Designing a minibinder against Endonuclease III

A leucine sits in a loop of Endonuclease III from Lactobacillales, a hydrophobic side chain amid many polar and basic neighbours. This region of the DNA repair enzyme is the site considered here for a 64-residue helical minibinder.

Target sequence: MQEGGLAVTKLPLKTKAETIAILDELDKLYPNPKTMLDYQTPFQLVIAVLMSAQTTDVAVNKVTPNLFAKYPDPDHMAEAELEDLESYIKTIGLYHNKAKNMKKTAIMIRDEFNGQVPKTREELIQLPGVGRKTANVVLSEAFGIPTIAVDTHVERVTKRMGIVDPDASVRQTEETLMAKIPQDRWRDAHHQFIYFGREYCTARNPKCVSDPRITFCECRKLK

Starting binder: MDELFERLRDMGFSLAFIDVLERNPDFRRFYDRELRRRGGESDTETINEIVEQFLEENDLLSLP

Computed backbone of the complex, before any changes:
């Protein structure tokens, strides 16, 4: 690799067939992907995902048993005193803001969605602290509705693999992945991109460029 | 300040977020000032409140 003066032209993006081949390799690395967050209901998943902002799943799972024993559903959590809600989650970072959003979310689900977590992306993103990524995770994990959640890991990984145009927006990234990945593989691919982004294709000092087992992504060709 | 970032890990913050805070020189100055103003003891609740205050004042609480 020559230093910075080498003109880098945009390589052709991966085809659907090439994308499937990459997914087959990810299946070997991560054969049974699943969310690491613990929950028993769609409501509990929404709350757990809200708590996972800037926070590890391990840390969230440490607080959820006691939290959901006390506040298992929207009716209970909507009526919670904010300070009591905070007391159950104060071991995780940003717990003041998280508790506020949890209570507001519970109130909205109770009052505007008849106590049931809504099943469309448009309705889910109305919930406090729930963006498009969170909504897609909830649809996929809790309701089995095929989606691909695009977060910073998915965006970085799929652009570096050459599946998605490096200049694509989050929405364009989502649309590209939906077009190139068979729908029945969307859930697993989502988790696999995140796992790969955390383990190999990191934002700084990606490990995939020096690992001979990783033969399937454009990162091998870049410095 | 080194021990602060190990404490942030023990508090469950993700490594990516910790790296953002570690590399932001405004955060280091803010943390030191606020810790001193609050009496100098860096228990977990104090650290959390300082981090949240920093994010609020810099319009960063809405990060995904």
């Amino acid at each position: 690799m020559q230093e910075g003066g080498l003109a880098v032209t945009k390589l052709p993006l991966k085809t659907k067939a090439e994308t499937i081949a990459i997914l087959d390799e990810l299946d070997k690395l991560y054969p049974n992907p699943k969310t690491m967050l613990d929950y028993q209901t769609p409501f509990q998943l929404v709350i757990a995902v809200l708590m996972s902002a800037q926070t590890t799943d391990v840390a969230v799972n440490k607080v959820t048993p006691n939290l959901f024993a006390k506040y298992p559903d929207p009716d209970h959590m909507a009526e919670a005193e904010l300070e009591d809600l905070e007391s159950y989650i104060k071991t995780i970072g940003l717990y003041h803001n998280k508790a506020k959003n949890m209570k507001k979310t519970a109130i909205m689900i109770r009052d505007e969605f008849n106590g049931q977590v809504p099943k469309t992306r448009e309705e889910l993103i109305q919930l406090p602290g729930v963006g498009r990524k969170t909504a897609n995770v909830v649809l996929s994990e809790a309701f089995g509705i095929p989606t691909i959640a695009v977060d910073t890991h998915v965006e970085r990984v799929t652009k570096r693999m050459g599946i998605v145009d490096p200049d694509a927006s989050v929405r364009q990234t989502e649309e590209t992945l939906m077009a190139k990945i068979p729908q029945d593989r969307w859930r697993d691919a989502h988790h696999q991109f995140i796992y790969f982004g955390r383990e190999y294709c990191t934002a700084r000092n990606p490990k995939c460029v020096s690992d001979p087992r990783i033969t399937f992504c454009e990162c091998r060709k870049l410095k | 300040m080194d021990e602060l970032f190990e404490r942030l890990r023990d508090m469950g913050f993700s490594l990516a977020f910790i790296d953002v805070l570690e590399r932001n020189p405004d955060f280091r100055r803010f943390y030191d000032r606020e810790l001193r103003r609050r009496g100098g003891e860096s228990d977990t609740e104090t650290i959390n409140e300082i981090v949240e205050q920093f994010l609020e004042e810099n319009d960063l609480l809405s990060l995904p």

Each step changes the current lead, the best design so far, and is compared with it. All structures and binding effects come from computation rather than measurement. The starting binder cannot be placed on the target with confidence.

Step 1 changes R to M at position 23 in helix 2 and E to Q at position 52 in helix 4, and the pair is predicted to be neutral. Both remove a charge while keeping a fairly long side chain. Neither design docks reliably, so there are no contacts to compare, and the start remains the current lead.

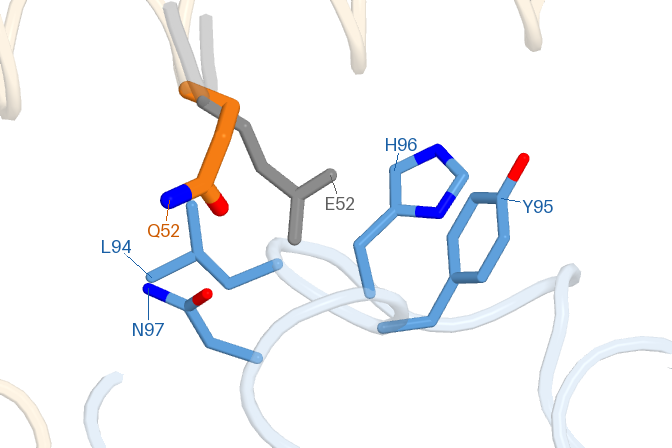
E to Q at position 52 beside target L94, Y95, H96 and N97, with the old side chain gray, the new one orange and the target blue. Throughout, dashed lines are the polar contacts of just the one model drawn; the text counts only contacts that most of the models share.

Step 2, E to I at position 52, gives a predicted loss. This helix 4 position may prefer a polar side chain to a branched hydrocarbon, although the binding geometry is too uncertain to show why.

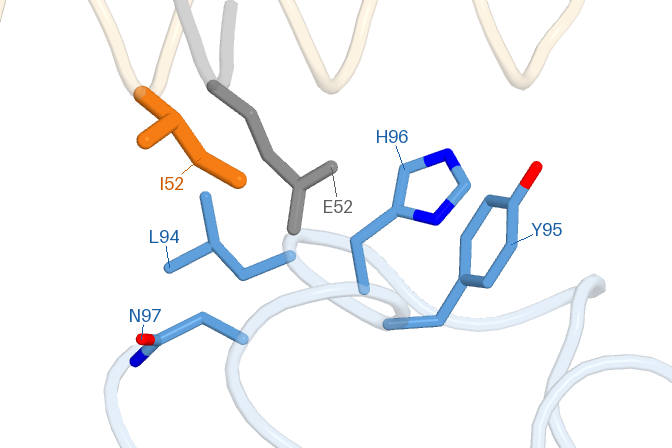
E to I at position 52, with target L94, Y95, H96 and N97.

In step 3, F to S at position 17 is predicted to be deleterious. Helix 2 gives up an aromatic ring for a small hydroxyl group. Lost hydrophobic surface is a possible cause, but no dependable contacts are available to check it.

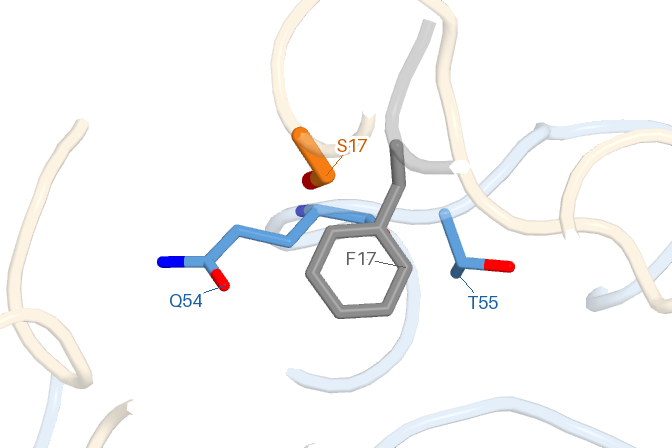
F to S at position 17, near target Q54 and T55.

Step 4 combines F to I at position 17 with N to H at position 48, for a predicted loss. Helix 2 loses a ring and helix 4 acquires one. The binder's placement is still unresolved and the two effects cannot be separated, so the start is kept without a structural explanation.

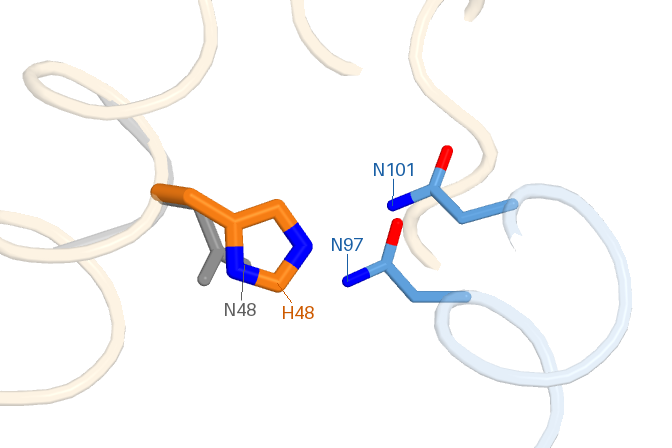
N to H at position 48, with target N97 and N101.

Step 5 changes P to V at position 64 and brings a large predicted gain. The binder now takes a well-defined position, with its terminal valine resting against target L94. Valine plausibly offers that leucine a hydrophobic partner while freeing the tail from the constraint of a proline ring. This variant becomes the current lead.

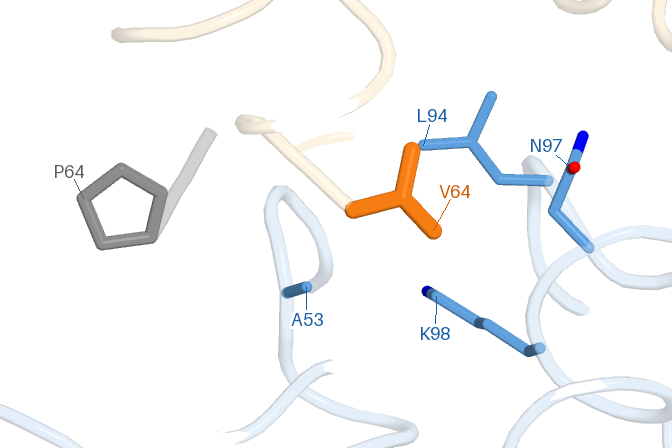
P to V at position 64, among target A53, L94, N97 and K98.

Step 6 pairs G to I at position 12 with S to D at position 14, and is predicted to be strongly deleterious. In the current lead, these loop residues form backbone-to-backbone hydrogen bonds, G12 with target T56 and S14 with target Q54, against which it also packs. The variant no longer docks convincingly. A branched residue replacing glycine may distort the loop, though the aspartate could contribute too.

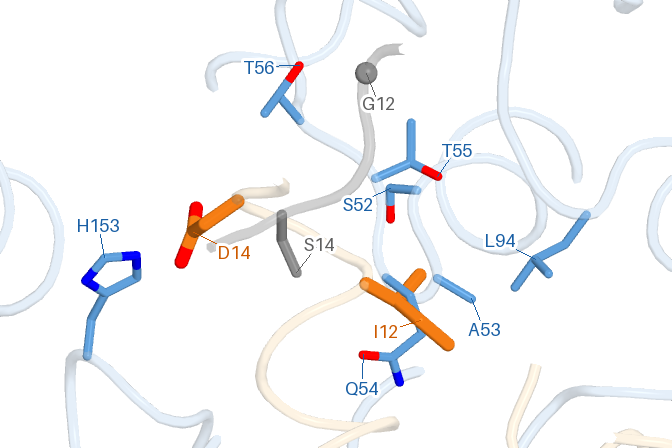
G to I at position 12 and S to D at position 14, with target Q54, T55, T56 and L94.

In step 7, G to L at position 12 and L to F at position 55 produce a large predicted loss. Binder G12 had bonded to the backbone of target T56, and binder L55 in helix 4 had leaned on target L94, but the variant has no reliable placement. Both steps that replace the glycine fare badly, suggesting a need for its flexibility or small size, yet neither isolates it. The phenylalanine might also crowd the target leucine.

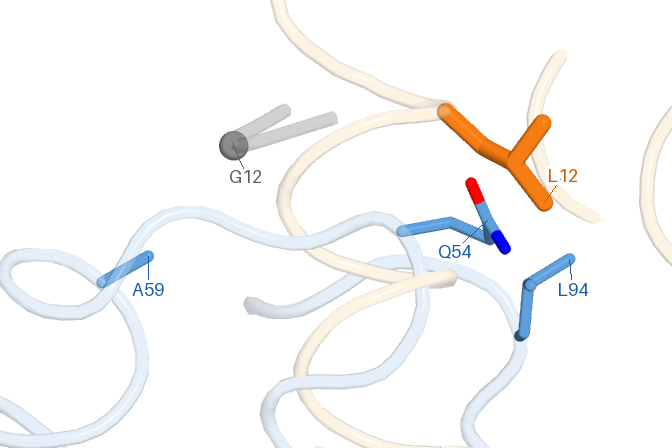
G to L at position 12, with target Q54, A59 and L94.

Step 8, A to E at position 16, is predicted to be beneficial and is carried forward. From helix 2, the alanine only grazes target T152 and the glutamate only grazes target H153, so direct contacts explain little. One inference is that a negative charge suits the neighbourhood of target R156.

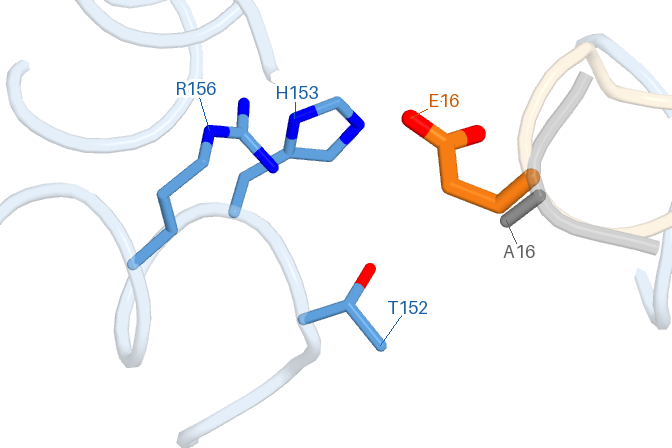
A to E at position 16, beside target T152, H153 and R156.

Step 9 changes E to W at position 52, and a large predicted loss follows. The glutamate lies against target L94 and H96, hydrogen bonds to the backbone of target H96 and N97, and also bonds to the N97 side chain. With tryptophan, the complex becomes uncertain. A bulky ring presumably cannot replace these hydrogen bond acceptors. That reading also fits the earlier loss with isoleucine and the neutral pair containing glutamine, which can still accept hydrogen bonds.

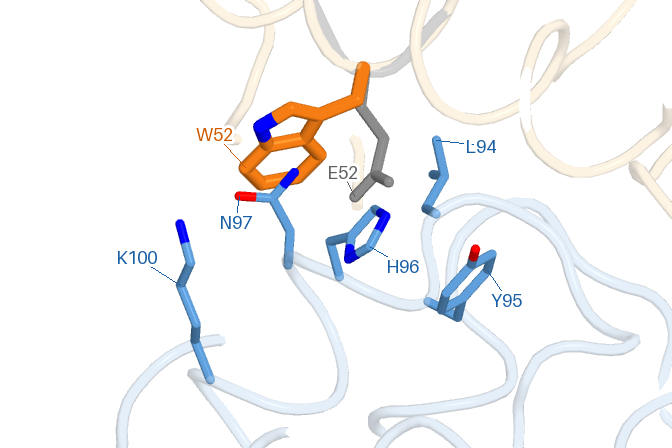
E to W at position 52, with target L94, Y95, H96 and N97.

For step 10, E to Y at position 16 is predicted to be strongly deleterious. A marginal contact with target H153 gives way to an equally marginal one with target Q54. This hardly accounts for so large an effect, which may instead reflect lost charge and added bulk.

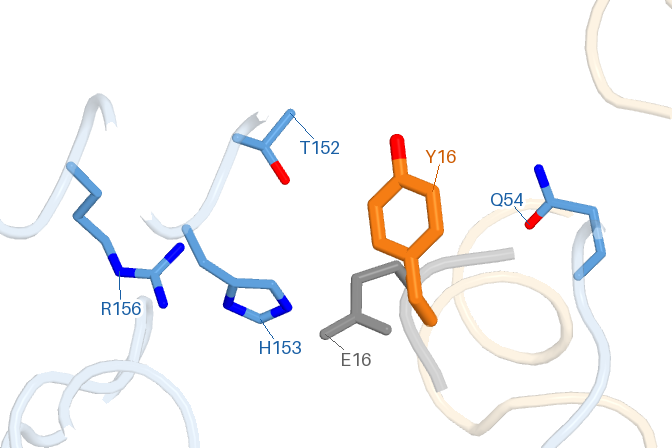
E to Y at position 16, near target Q54, T152, H153 and R156.

Step 11 tries E to T at position 16 and yields a predicted loss. Both residues just brush target H153, so the contacts do not distinguish them. Glutamate now ranks above alanine, tyrosine and threonine, consistent with a preference for a long acidic side chain, and it stays in the current lead.

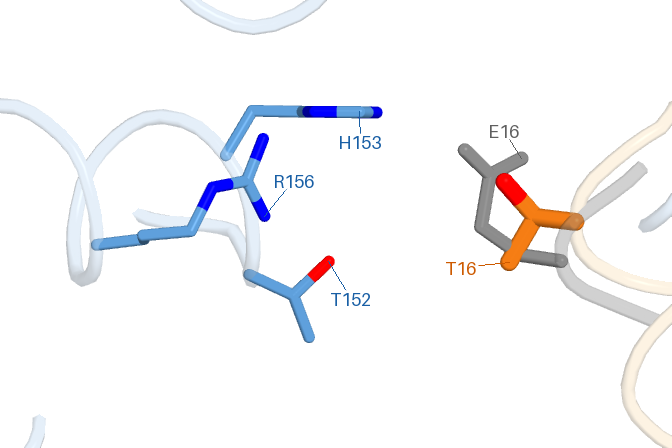
E to T at position 16, with target T152, H153 and R156.

Step 12 joins S to M at position 14 with E to D at position 16, giving a large predicted loss. The serine's backbone bond to target Q54 and the glutamate's light touch on target H153 can no longer be traced, because the variant lacks a trustworthy binding geometry. Aspartate keeps the charge but may lack the reach, or methionine may disturb the loop.

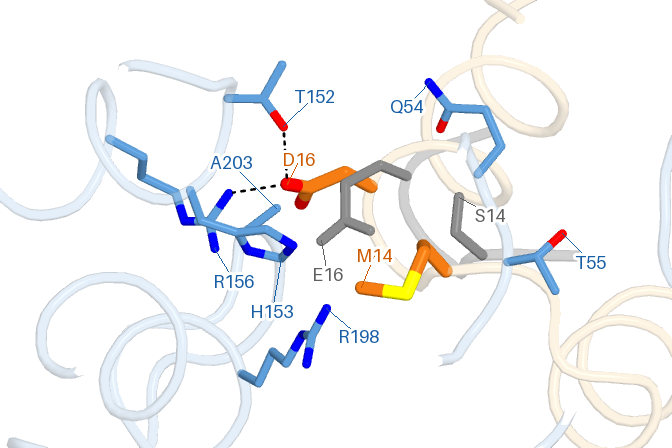
S to M at position 14 and E to D at position 16, with target Q54, H153, R156 and R198.

In step 13, F to Q at position 17 is predicted to be strongly deleterious. The ring lies against target Q54, whereas the glutamine variant cannot be positioned with confidence. Together with the losses for serine and for the pair containing isoleucine, this suggests that a broad nonpolar face matters here, possibly for the binder's own fold as well.

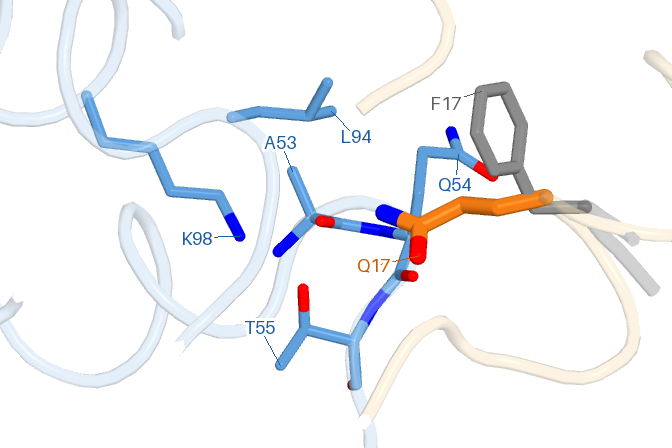
F to Q at position 17, among target A53, Q54, T55 and L94.

Step 14 changes D to T at position 43 and E to D at position 49, for a predicted gain. Position 43, in a loop, makes no lasting contact with the target before or after. In helix 4, the glutamate scarcely reaches target H96, while the shorter aspartate hydrogen bonds to it, and binder E52 adds a bond to the backbone of target Y95. A better-placed carboxylate is a plausible reason, although neither change is tested alone. Both enter the current lead.

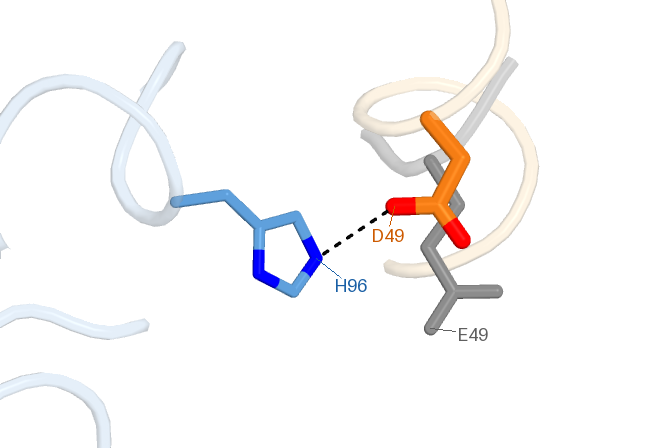
E to D at position 49, beside target H96.

Step 15 combines F to L at position 13 with S to E at position 14, and is predicted to be beneficial. In this binder loop, leucine keeps the phenylalanine's contacts with target G93 and L94 and adds target Q54. Glutamate retains the serine's backbone bond to target Q54, lies along target Q54, T55 and T56, and forms a salt bridge with target R198. Binder M11 also settles against target G93, and binder F17 against target L94. Closer packing and charge pairing may both contribute, and the two changes are kept together.

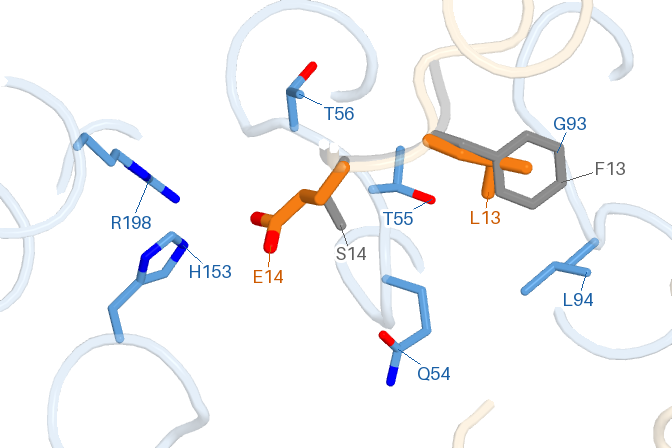
F to L at position 13 and S to E at position 14, with target Q54, T55, T56, G93, L94 and R198.

The design from step 15 is the best overall, with a confidently modelled interface and a large predicted gain over the start. Its new residues are L13, E14, E16, T43, D49 and V64.

Final binder: MDELFERLRDMGLELEFIDVLERNPDFRRFYDRELRRRGGESTTETINDIVEQFLEENDLLSLV

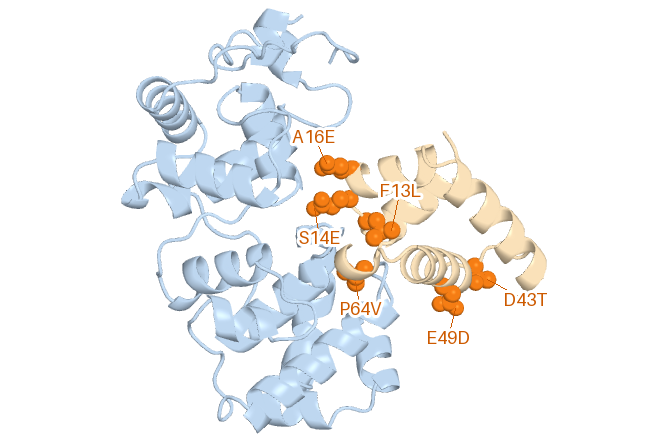
The whole final complex, with the target pale blue, the binder pale orange and side chains that differ from the start as orange spheres.

The predictions favor a binder that surrounds target L94 with nonpolar side chains, here L13, F17, L55 and V64. They also favor a stretch that pairs with the target backbone, through binder M11, G12 and E14 bonding to target G93, T56 and Q54 respectively. Acidic side chains carry much of the polar interface: binder E52 meets target Y95 through N97, binder D49 meets target H96, and binder E14 pairs with target R198. In the final model, binder E16 also bonds to target T152 and forms a salt bridge with target R156, while binder D19 pairs with target R204.

The same predictions argue against proline at binder position 64, isoleucine or tryptophan at 52, polar replacements for the ring at 17, and uncharged residues such as threonine or tyrosine at 16. They also favor leaving glycine at position 12, with the caution that this evidence comes only from paired changes.